Researcher: The target is allograft inflammatory factor 1: GGKAFGLLKARQERRLAEINREFLCDQKYSDEENLPEKLAAFKEKYMEFDLNNEGEIDLMSLKRMMEKLGVPKTHLEMKKMIAEVTGGVSDTISYRDFVNMMLGKRSAVLKLVMMFEGKANESSPKPVGPPPERDIASLP

The starting binder is a nanobody: QLQLVESGGGLVQAGGSMRLSCAASGTISNRNMGWHRQAPGKQRELVAKIISEYIFYDDSVKGRFTISRDNTKNTVYLQMNSLKVEDTAVYYCAASEAGKTRLDYWGQGTQVTVSS

Predicted complex (target, then binder):
């Protein structure tokens, strides 16, 4: 919906922008090529998920994104994907987790999907209509 | 290879204002640009920096100093208001390599002296 949905998205965007400011001061990434542009793109990609109330990627968020990209995953595969990114310490992927995954050297499954999402998305019709309600019970 | 030249320093009374300029010999739009200062006997410290659309200030200058840039003139500015004796220092302009955030290029500095 209208104003309430727009306000939620604006708050989420502001929070991610503040986290990007922290990364721009982080000496670990001081030699990263085109870091400001990468962080802007990561924020846009993260915001493409149907984030939970805390502004993070949960299992339902991941399910909906995989379906939109035409690469659906089983419940167990998605739980493994989350654990791979978070090290198993969280059931949700924070934006910091997402950025560290995208900038890191290891090729997490989710990172690979995000790197190639444009090609898969271009080959598939996109869903139209309102965002689906959160319904984790429909997972296989 | 990038050259940075600061100007605008000098003597100013406490409570006064001063604007520093930093002219760069090349494109600055994709660089981390910033101002640092070094008071006698102290380590060089960050004052302000600008990376893309993000601006950062040291706590000691927030609300009093404003960094800005004009990419068409390859120039970075530091507007300093409500100056204090503690702001007395040599002020250096600094820049990163294109696309990076580490500051690798430095100007010669300009002296700012704030008298009480």

How does it sit on the target?

Modeller: It uses two loops. In CDR2, Ile51, Ser52, Tyr54 and Phe56 cover a helical patch formed by target Arg21, Leu24, Cys25 and Pro36. In CDR3, residues 99 to 102 follow the target loop from Ser30 to Asn34, making backbone hydrogen bonds and salt bridges. Numbering is sequential along each chain, with no antibody scheme. All structures and effects here are computed, not measured, with outcomes drawn from comparing predicted interfaces.

Researcher: Call the best design so far the parent. What does p.Tyr54Leu do to it?

Modeller: Tyr54 lies against target Arg21 and Leu24. With leucine, predicted affinity falls sharply, and no reliable pose emerges. A shorter, branched, purely nonpolar side chain may be a poor partner for the arginine.

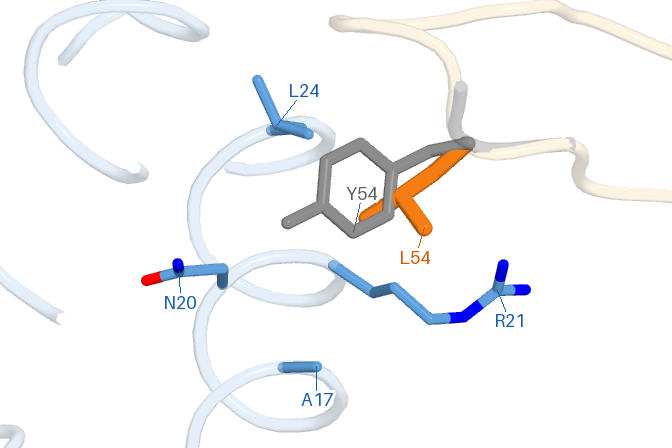
Substitution p.Tyr54Leu overlaid on the parent's pose near target Arg21 and Leu24, with the old side chain gray, the new one orange and target residues blue. In every panel, a dashed line is a polar contact in that particular model; the text follows the consensus of the predictions, so the two can differ.

Researcher: And p.Ala98Gly with p.Thr101Pro?

Modeller: Ala98 has no steady contact, while Thr101 hydrogen-bonds to the backbone of target Ser30 and touches Leu35. Predicted binding is about unchanged, so the parent stays. Gly98 grazes target Glu33, and Pro101 rests on Ser30 and Leu35 without the hydrogen bonds. Gly99 loses its bond to target Asn34, and Lys100 its salt bridge to Glu33. The contacts don't explain why these losses cost so little.

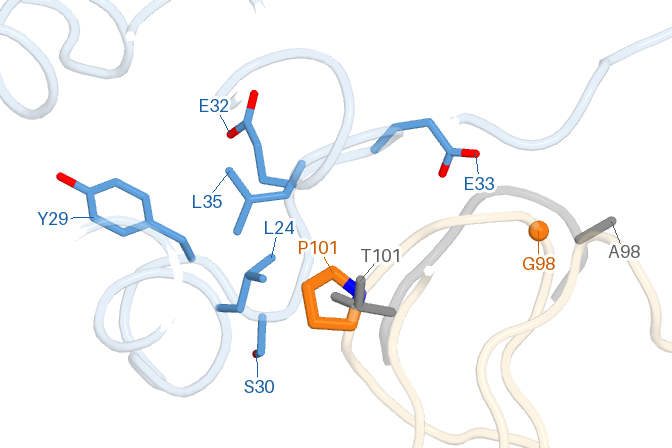
Substitutions p.Ala98Gly and p.Thr101Pro near target Ser30, Glu33 and Leu35.

Researcher: What about p.Phe56Gln with p.Arg102Asn?

Modeller: Phe56 covers target Arg21, Leu24 and Cys25. Arg102 pairs its backbone with target Ser30 and its charge with Asp31. Predicted binding is much weaker, with no dependable placement. Losing the aromatic packing, the salt bridge or both could be responsible.

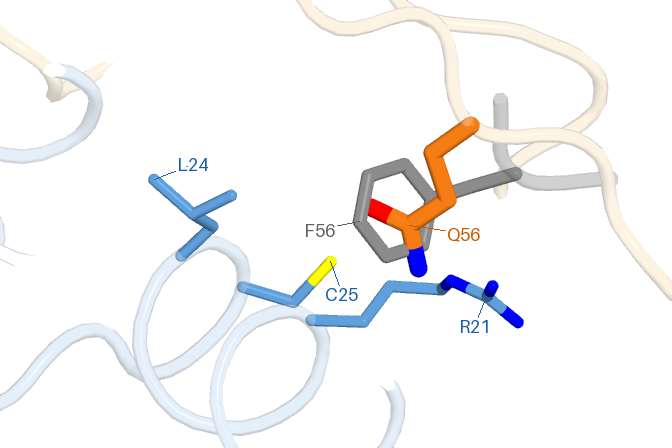
Substitution p.Phe56Gln beside target Arg21, Leu24 and Cys25.

Researcher: How do p.Asn32Ala and p.Ser52Ala fare together?

Modeller: The binder's Asn32, in CDR1, makes no lasting contact, and Ser52 sits against target Pro36. This variant ranks better and becomes the parent. Ala32 still has no steady partner, and Ala52 keeps the proline contact. A methyl group may suit that nonpolar ring better than a hydroxyl, though neither substitution is tested alone.

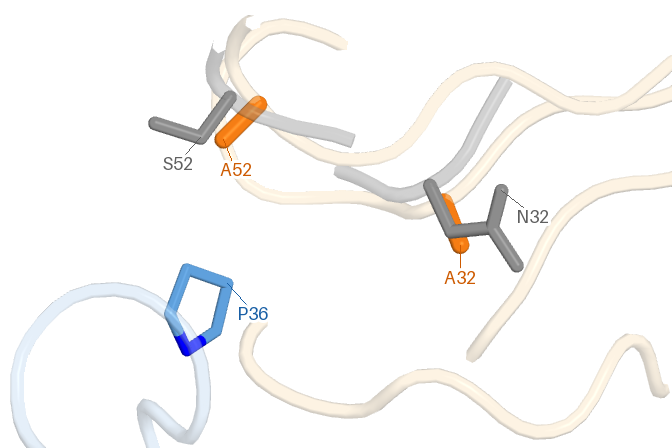
Substitutions p.Asn32Ala and p.Ser52Ala, shown with target Pro36.

Researcher: What happens with p.Tyr54Met and p.Ile55Glu?

Modeller: Tyr54 touches target Arg21 and Leu24, and the backbone of Ile55 hydrogen-bonds to that arginine. Predicted affinity decreases. Glu55 keeps the backbone bond, but Met54 touches only Leu24, and Ala52 loses target Pro36. Thinner packing across CDR2 is a plausible cause, to which either substitution could contribute.

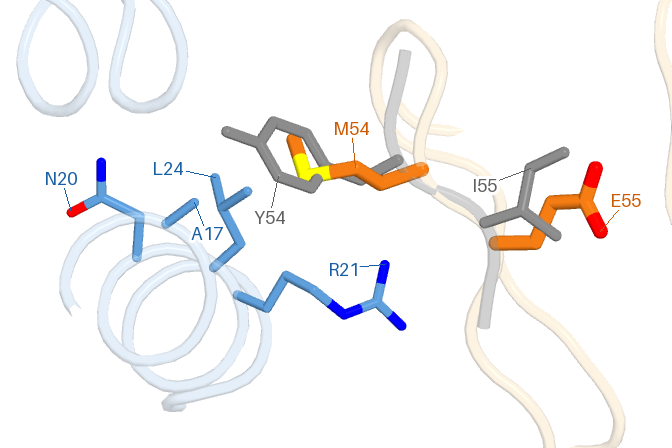
Substitutions p.Tyr54Met and p.Ile55Glu near target Arg21 and Leu24.

Researcher: And p.Ile51Leu by itself?

Modeller: In this parent, Ile51 nestles against target Leu24. The variant ranks far worse and has no convincing pose. Leucine matches isoleucine in size and is similarly hydrophobic, so shape probably matters here, perhaps through where the side chain branches.

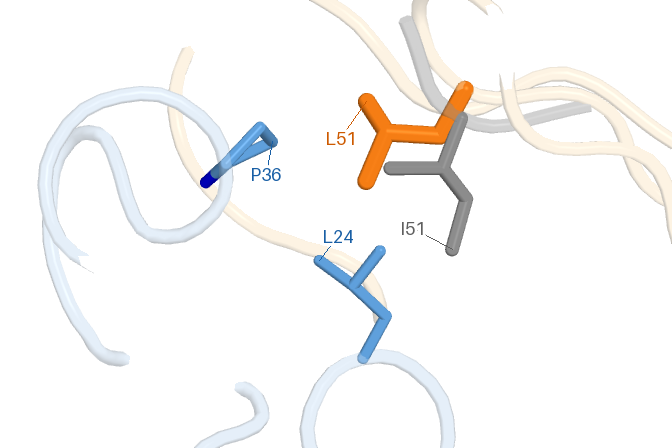
Substitution p.Ile51Leu overlaid on the parent's pose, with target Leu24 and Pro36.

Researcher: What of p.Ile51Gln with p.Gly99Glu?

Modeller: Ile51 meets target Leu24, and Gly99 shares a backbone hydrogen bond with target Asn34. The pair is predicted to impair binding severely, leaving the pose uncertain. Glutamine brings a polar group to a hydrophobic contact, and glutamate adds negative charge near an acidic loop. Either might do the damage.

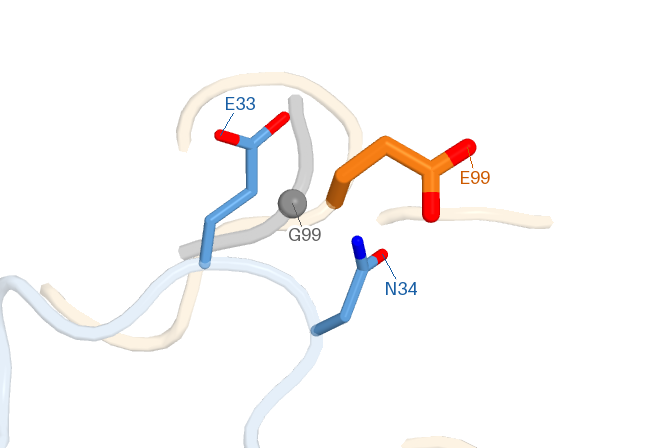
Substitution p.Gly99Glu beside target Glu33 and Asn34.

Researcher: Suppose the pair is p.Gly99Ser and p.Lys100Gly?

Modeller: Gly99 has that bond to target Asn34, while Lys100 now lies against target Asp31 and forms a salt bridge with it. Predicted affinity falls steeply, and the binder cannot be placed reliably. Removing the lysine's charge and loosening the loop could explain it, but the serine's part cannot be separated.

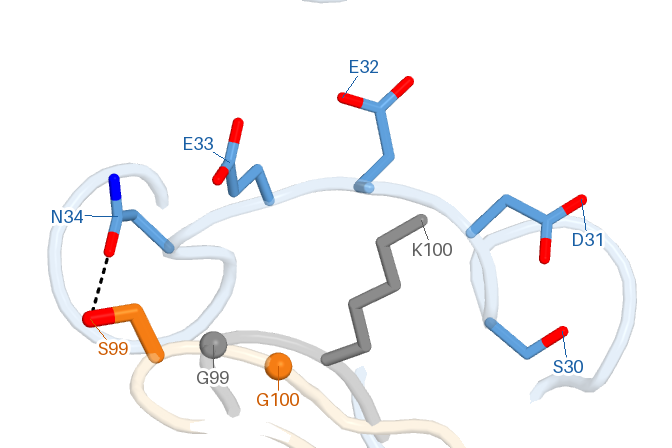
Substitutions p.Gly99Ser and p.Lys100Gly along the target loop from Ser30 to Asn34.

Researcher: How about p.Ile51Val with p.Phe56Glu?

Modeller: Both original residues touch target Leu24, and Phe56 also reaches Arg21 and Cys25. Predicted binding is far weaker, without a trustworthy pose. Trimming one hydrophobic side chain and making the other charged probably strips away the cover over Leu24.

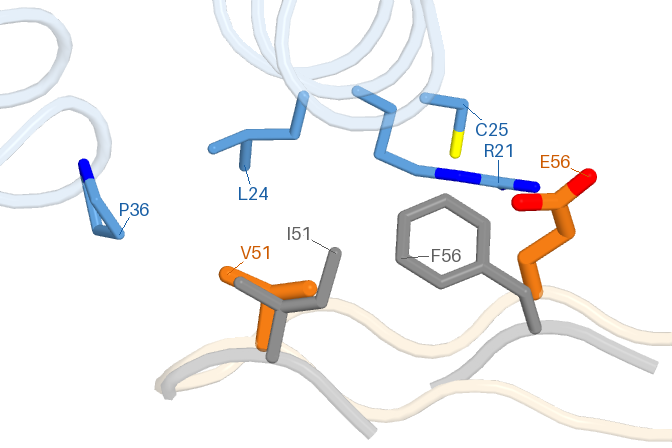
Substitutions p.Ile51Val and p.Phe56Glu with target Arg21, Leu24, Cys25 and Pro36.

Researcher: And p.Tyr54Ser with p.Phe56Met?

Modeller: The two rings share target Arg21 and Leu24, with Phe56 extending to Cys25. This variant ranks much worse, and its placement is unresolved. Serine may be too short to reach the helix, and flexible methionine may be a poor replacement for a flat ring.

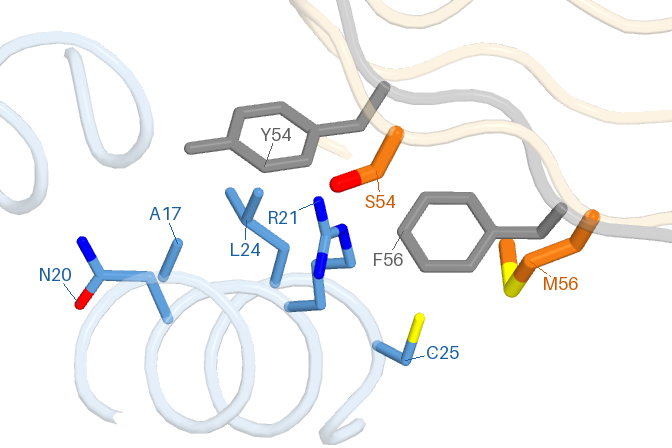
Substitutions p.Tyr54Ser and p.Phe56Met near target Arg21, Leu24 and Cys25.

Researcher: What does p.Thr101His do?

Modeller: Thr101 holds the backbone of target Ser30 through both its own backbone and its hydroxyl. Histidine is predicted to impair binding. It hydrogen-bonds to the backbone of target Tyr29 and leans on Ser30 and Leu35. Meanwhile, Lys100 stops packing against target Asp31, and Arg102 loses its backbone bond to Ser30. The larger ring seems to gain its contacts by displacing its neighbours.

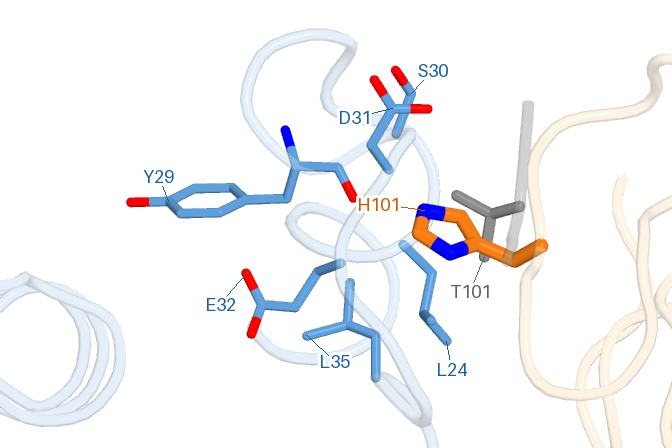
Substitution p.Thr101His among target Tyr29, Ser30, Asp31 and Leu35.

Researcher: What about p.Tyr54Gln with p.Ala98Gly?

Modeller: Tyr54 rests on target Arg21 and Leu24, and Ala98 just brushes target Glu33. Predicted affinity rises, and both substitutions pass into the new parent. Gln54 keeps both packing contacts and adds a hydrogen bond to Arg21, while Gly98 remains marginal. Glutamine's reach and polar tip offer a likely explanation, although a contribution from the glycine cannot be excluded.

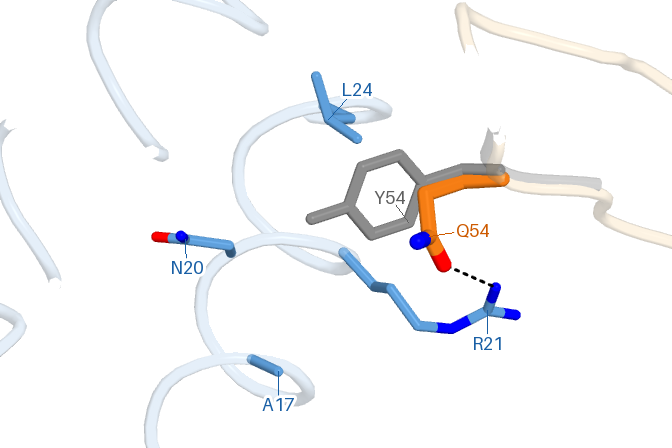
Substitution p.Tyr54Gln beside target Arg21 and Leu24.

Researcher: How does p.Ile51Val fare alongside p.Phe56Ile?

Modeller: Ile51 still contacts target Leu24, and Phe56 spans Arg21, Leu24 and Cys25. There is a large decrease in predicted affinity, and no credible pose. Both replacements are hydrophobic but smaller, which suggests that at least one position needs its full volume or shape.

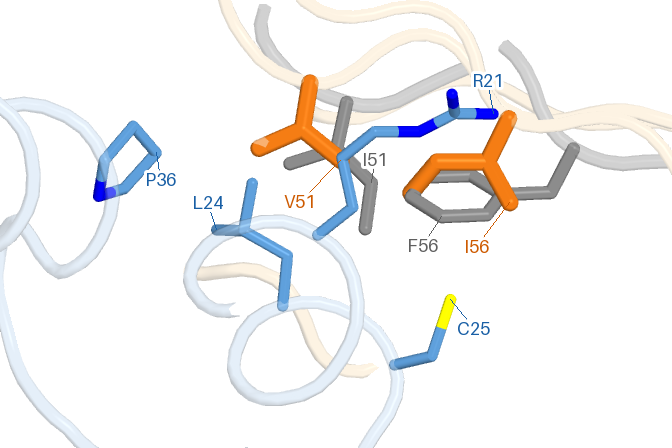
Substitutions p.Ile51Val and p.Phe56Ile with target Arg21, Leu24, Cys25 and Pro36.

Researcher: And p.Ile51Thr with p.Thr101Arg?

Modeller: Ile51 sits on target Leu24, and Thr101 bonds to the backbone of target Ser30. Predicted binding is much weaker, with no pose firm enough to interpret. Threonine may be too small and polar at 51, and arginine may crowd the close approach at 101.

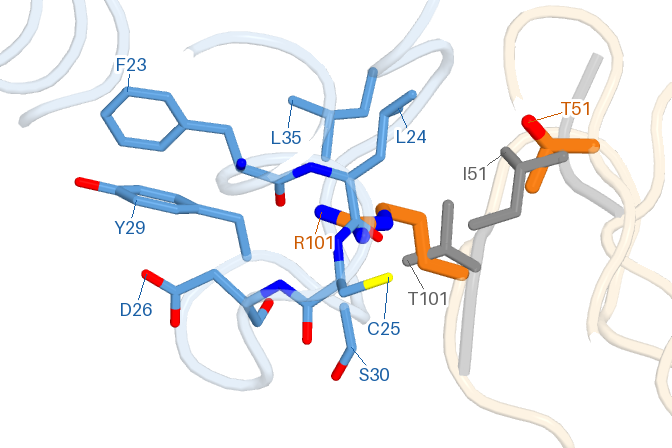
Substitutions p.Ile51Thr and p.Thr101Arg overlaid on the parent's pose, near target Leu24, Tyr29, Ser30 and Leu35.

Researcher: What comes of p.Phe56Asp with p.Lys100Gly?

Modeller: Phe56 covers target Arg21, Leu24 and Cys25. In this parent, Lys100 lies against target Asp31 and Glu33, forming salt bridges with both. The variant ranks far worse and finds no clear position, probably because it removes packing from one loop and charge pairing from the other.

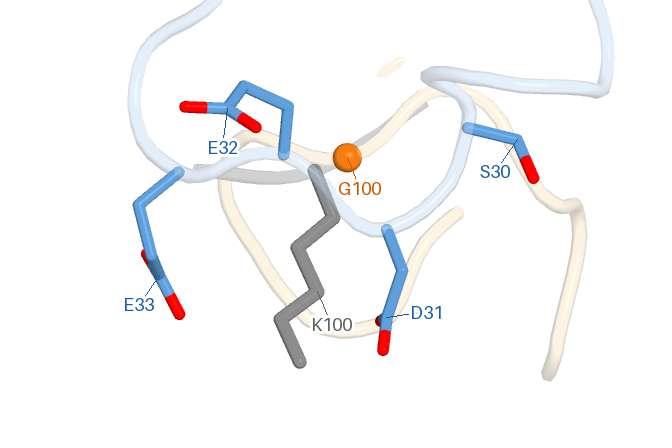
Substitution p.Lys100Gly overlaid on the parent's pose, beside target Asp31 and Glu33.

Researcher: And p.Lys49Phe with p.Lys100Asn?

Modeller: Lys49 only skims target Cys25, whereas Lys100 pairs with target Asp31 and Glu33. Predicted affinity falls a long way, and the new contacts are uncertain. Losing positive charge beside the acidic loop is a reasonable suspect, but a bulky ring at 49 could also disturb CDR2.

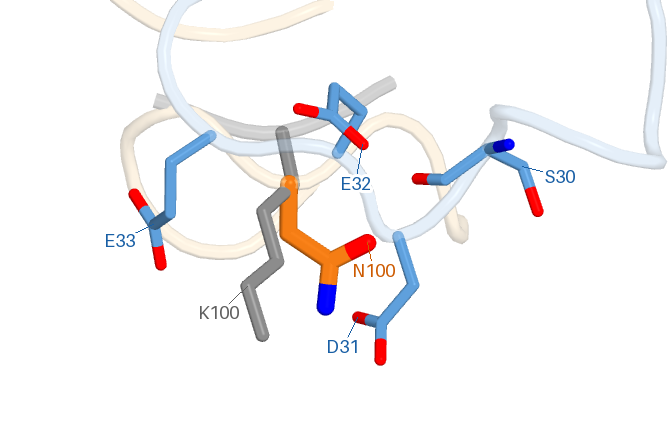
Substitution p.Lys100Asn overlaid on the parent's pose, beside target Asp31 and Glu33.

Researcher: How about p.Ile51Ala with p.Gly98Glu?

Modeller: Ile51 presses on target Leu24, and Gly98 makes glancing contact with target Glu33. Together the substitutions are predicted to impair binding greatly, with no reliable pose. Alanine could leave a gap over the leucine, and the two glutamates could repel each other.

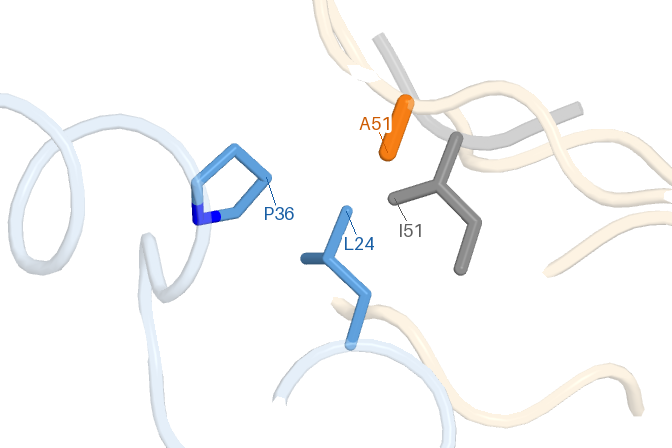
Substitution p.Ile51Ala near target Leu24 and Pro36.

Researcher: What does p.Gly99Thr do?

Modeller: Gly99 holds target Asn34 through a backbone hydrogen bond alone. With threonine, predicted binding is stronger, and the variant becomes the parent. Thr99 keeps that bond, packs against Asn34 and adds hydrogen bonds to its backbone and side chain. This fuller grip apparently outweighs the loss of the bond from Thr101's hydroxyl to target Ser30.

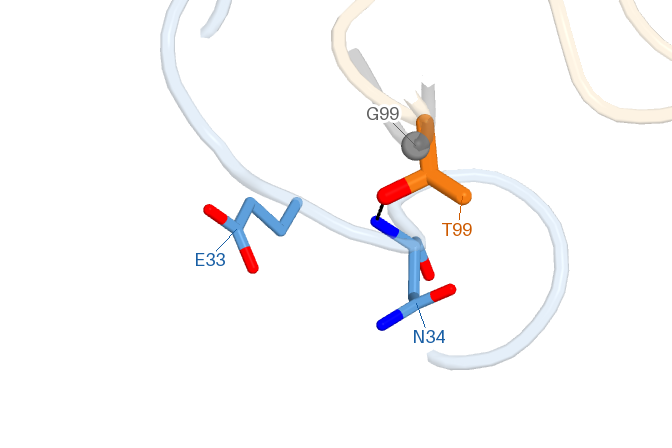
Substitution p.Gly99Thr beside target Glu33 and Asn34.

Researcher: Which design ranks best overall?

Modeller: The one carrying p.Asn32Ala, p.Ser52Ala, p.Tyr54Gln, p.Ala98Gly and p.Gly99Thr. It ranks far better than the start, though its interface is predicted with only moderate confidence. Its sequence is: QLQLVESGGGLVQAGGSMRLSCAASGTISNRAMGWHRQAPGKQRELVAKIIAEQIFYDDSVKGRFTISRDNTKNTVYLQMNSLKVEDTAVYYCAASEGTKTRLDYWGQGTQVTVSS

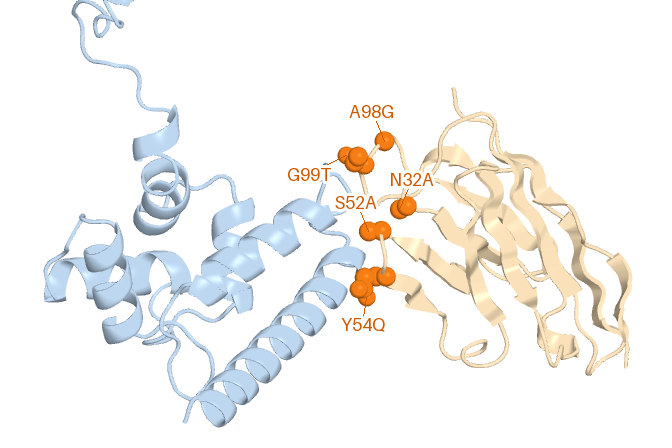
The whole final complex, with the target pale blue, the binder pale orange and side chains that differ from the start as orange spheres.

Researcher: So what does this target want from a binder?

Modeller: Around target Leu24, the predictions favor closely fitted hydrophobic side chains, namely Ile51 and Phe56. Every variant replacing either ranks far worse, although Phe56 is never changed alone. At binder position 54, they favor a side chain that packs on the helix and can hydrogen-bond to target Arg21, as glutamine does. A small alanine at 52 suits target Pro36.

Along the target's acidic loop, they favor threonine at 99 to engage Asn34, and a compact residue at 101 that preserves the pairing of Arg102's backbone with Ser30. They also favor keeping Lys100 and Arg102 near target Asp31 and Glu33, though that evidence comes from paired substitutions, and only Arg102 retains a salt bridge in the best design. The changes to avoid, by these predictions, are reshaping Ile51, giving up the ring at 56, placing leucine at 54, crowding position 101 and removing positive charge from CDR3.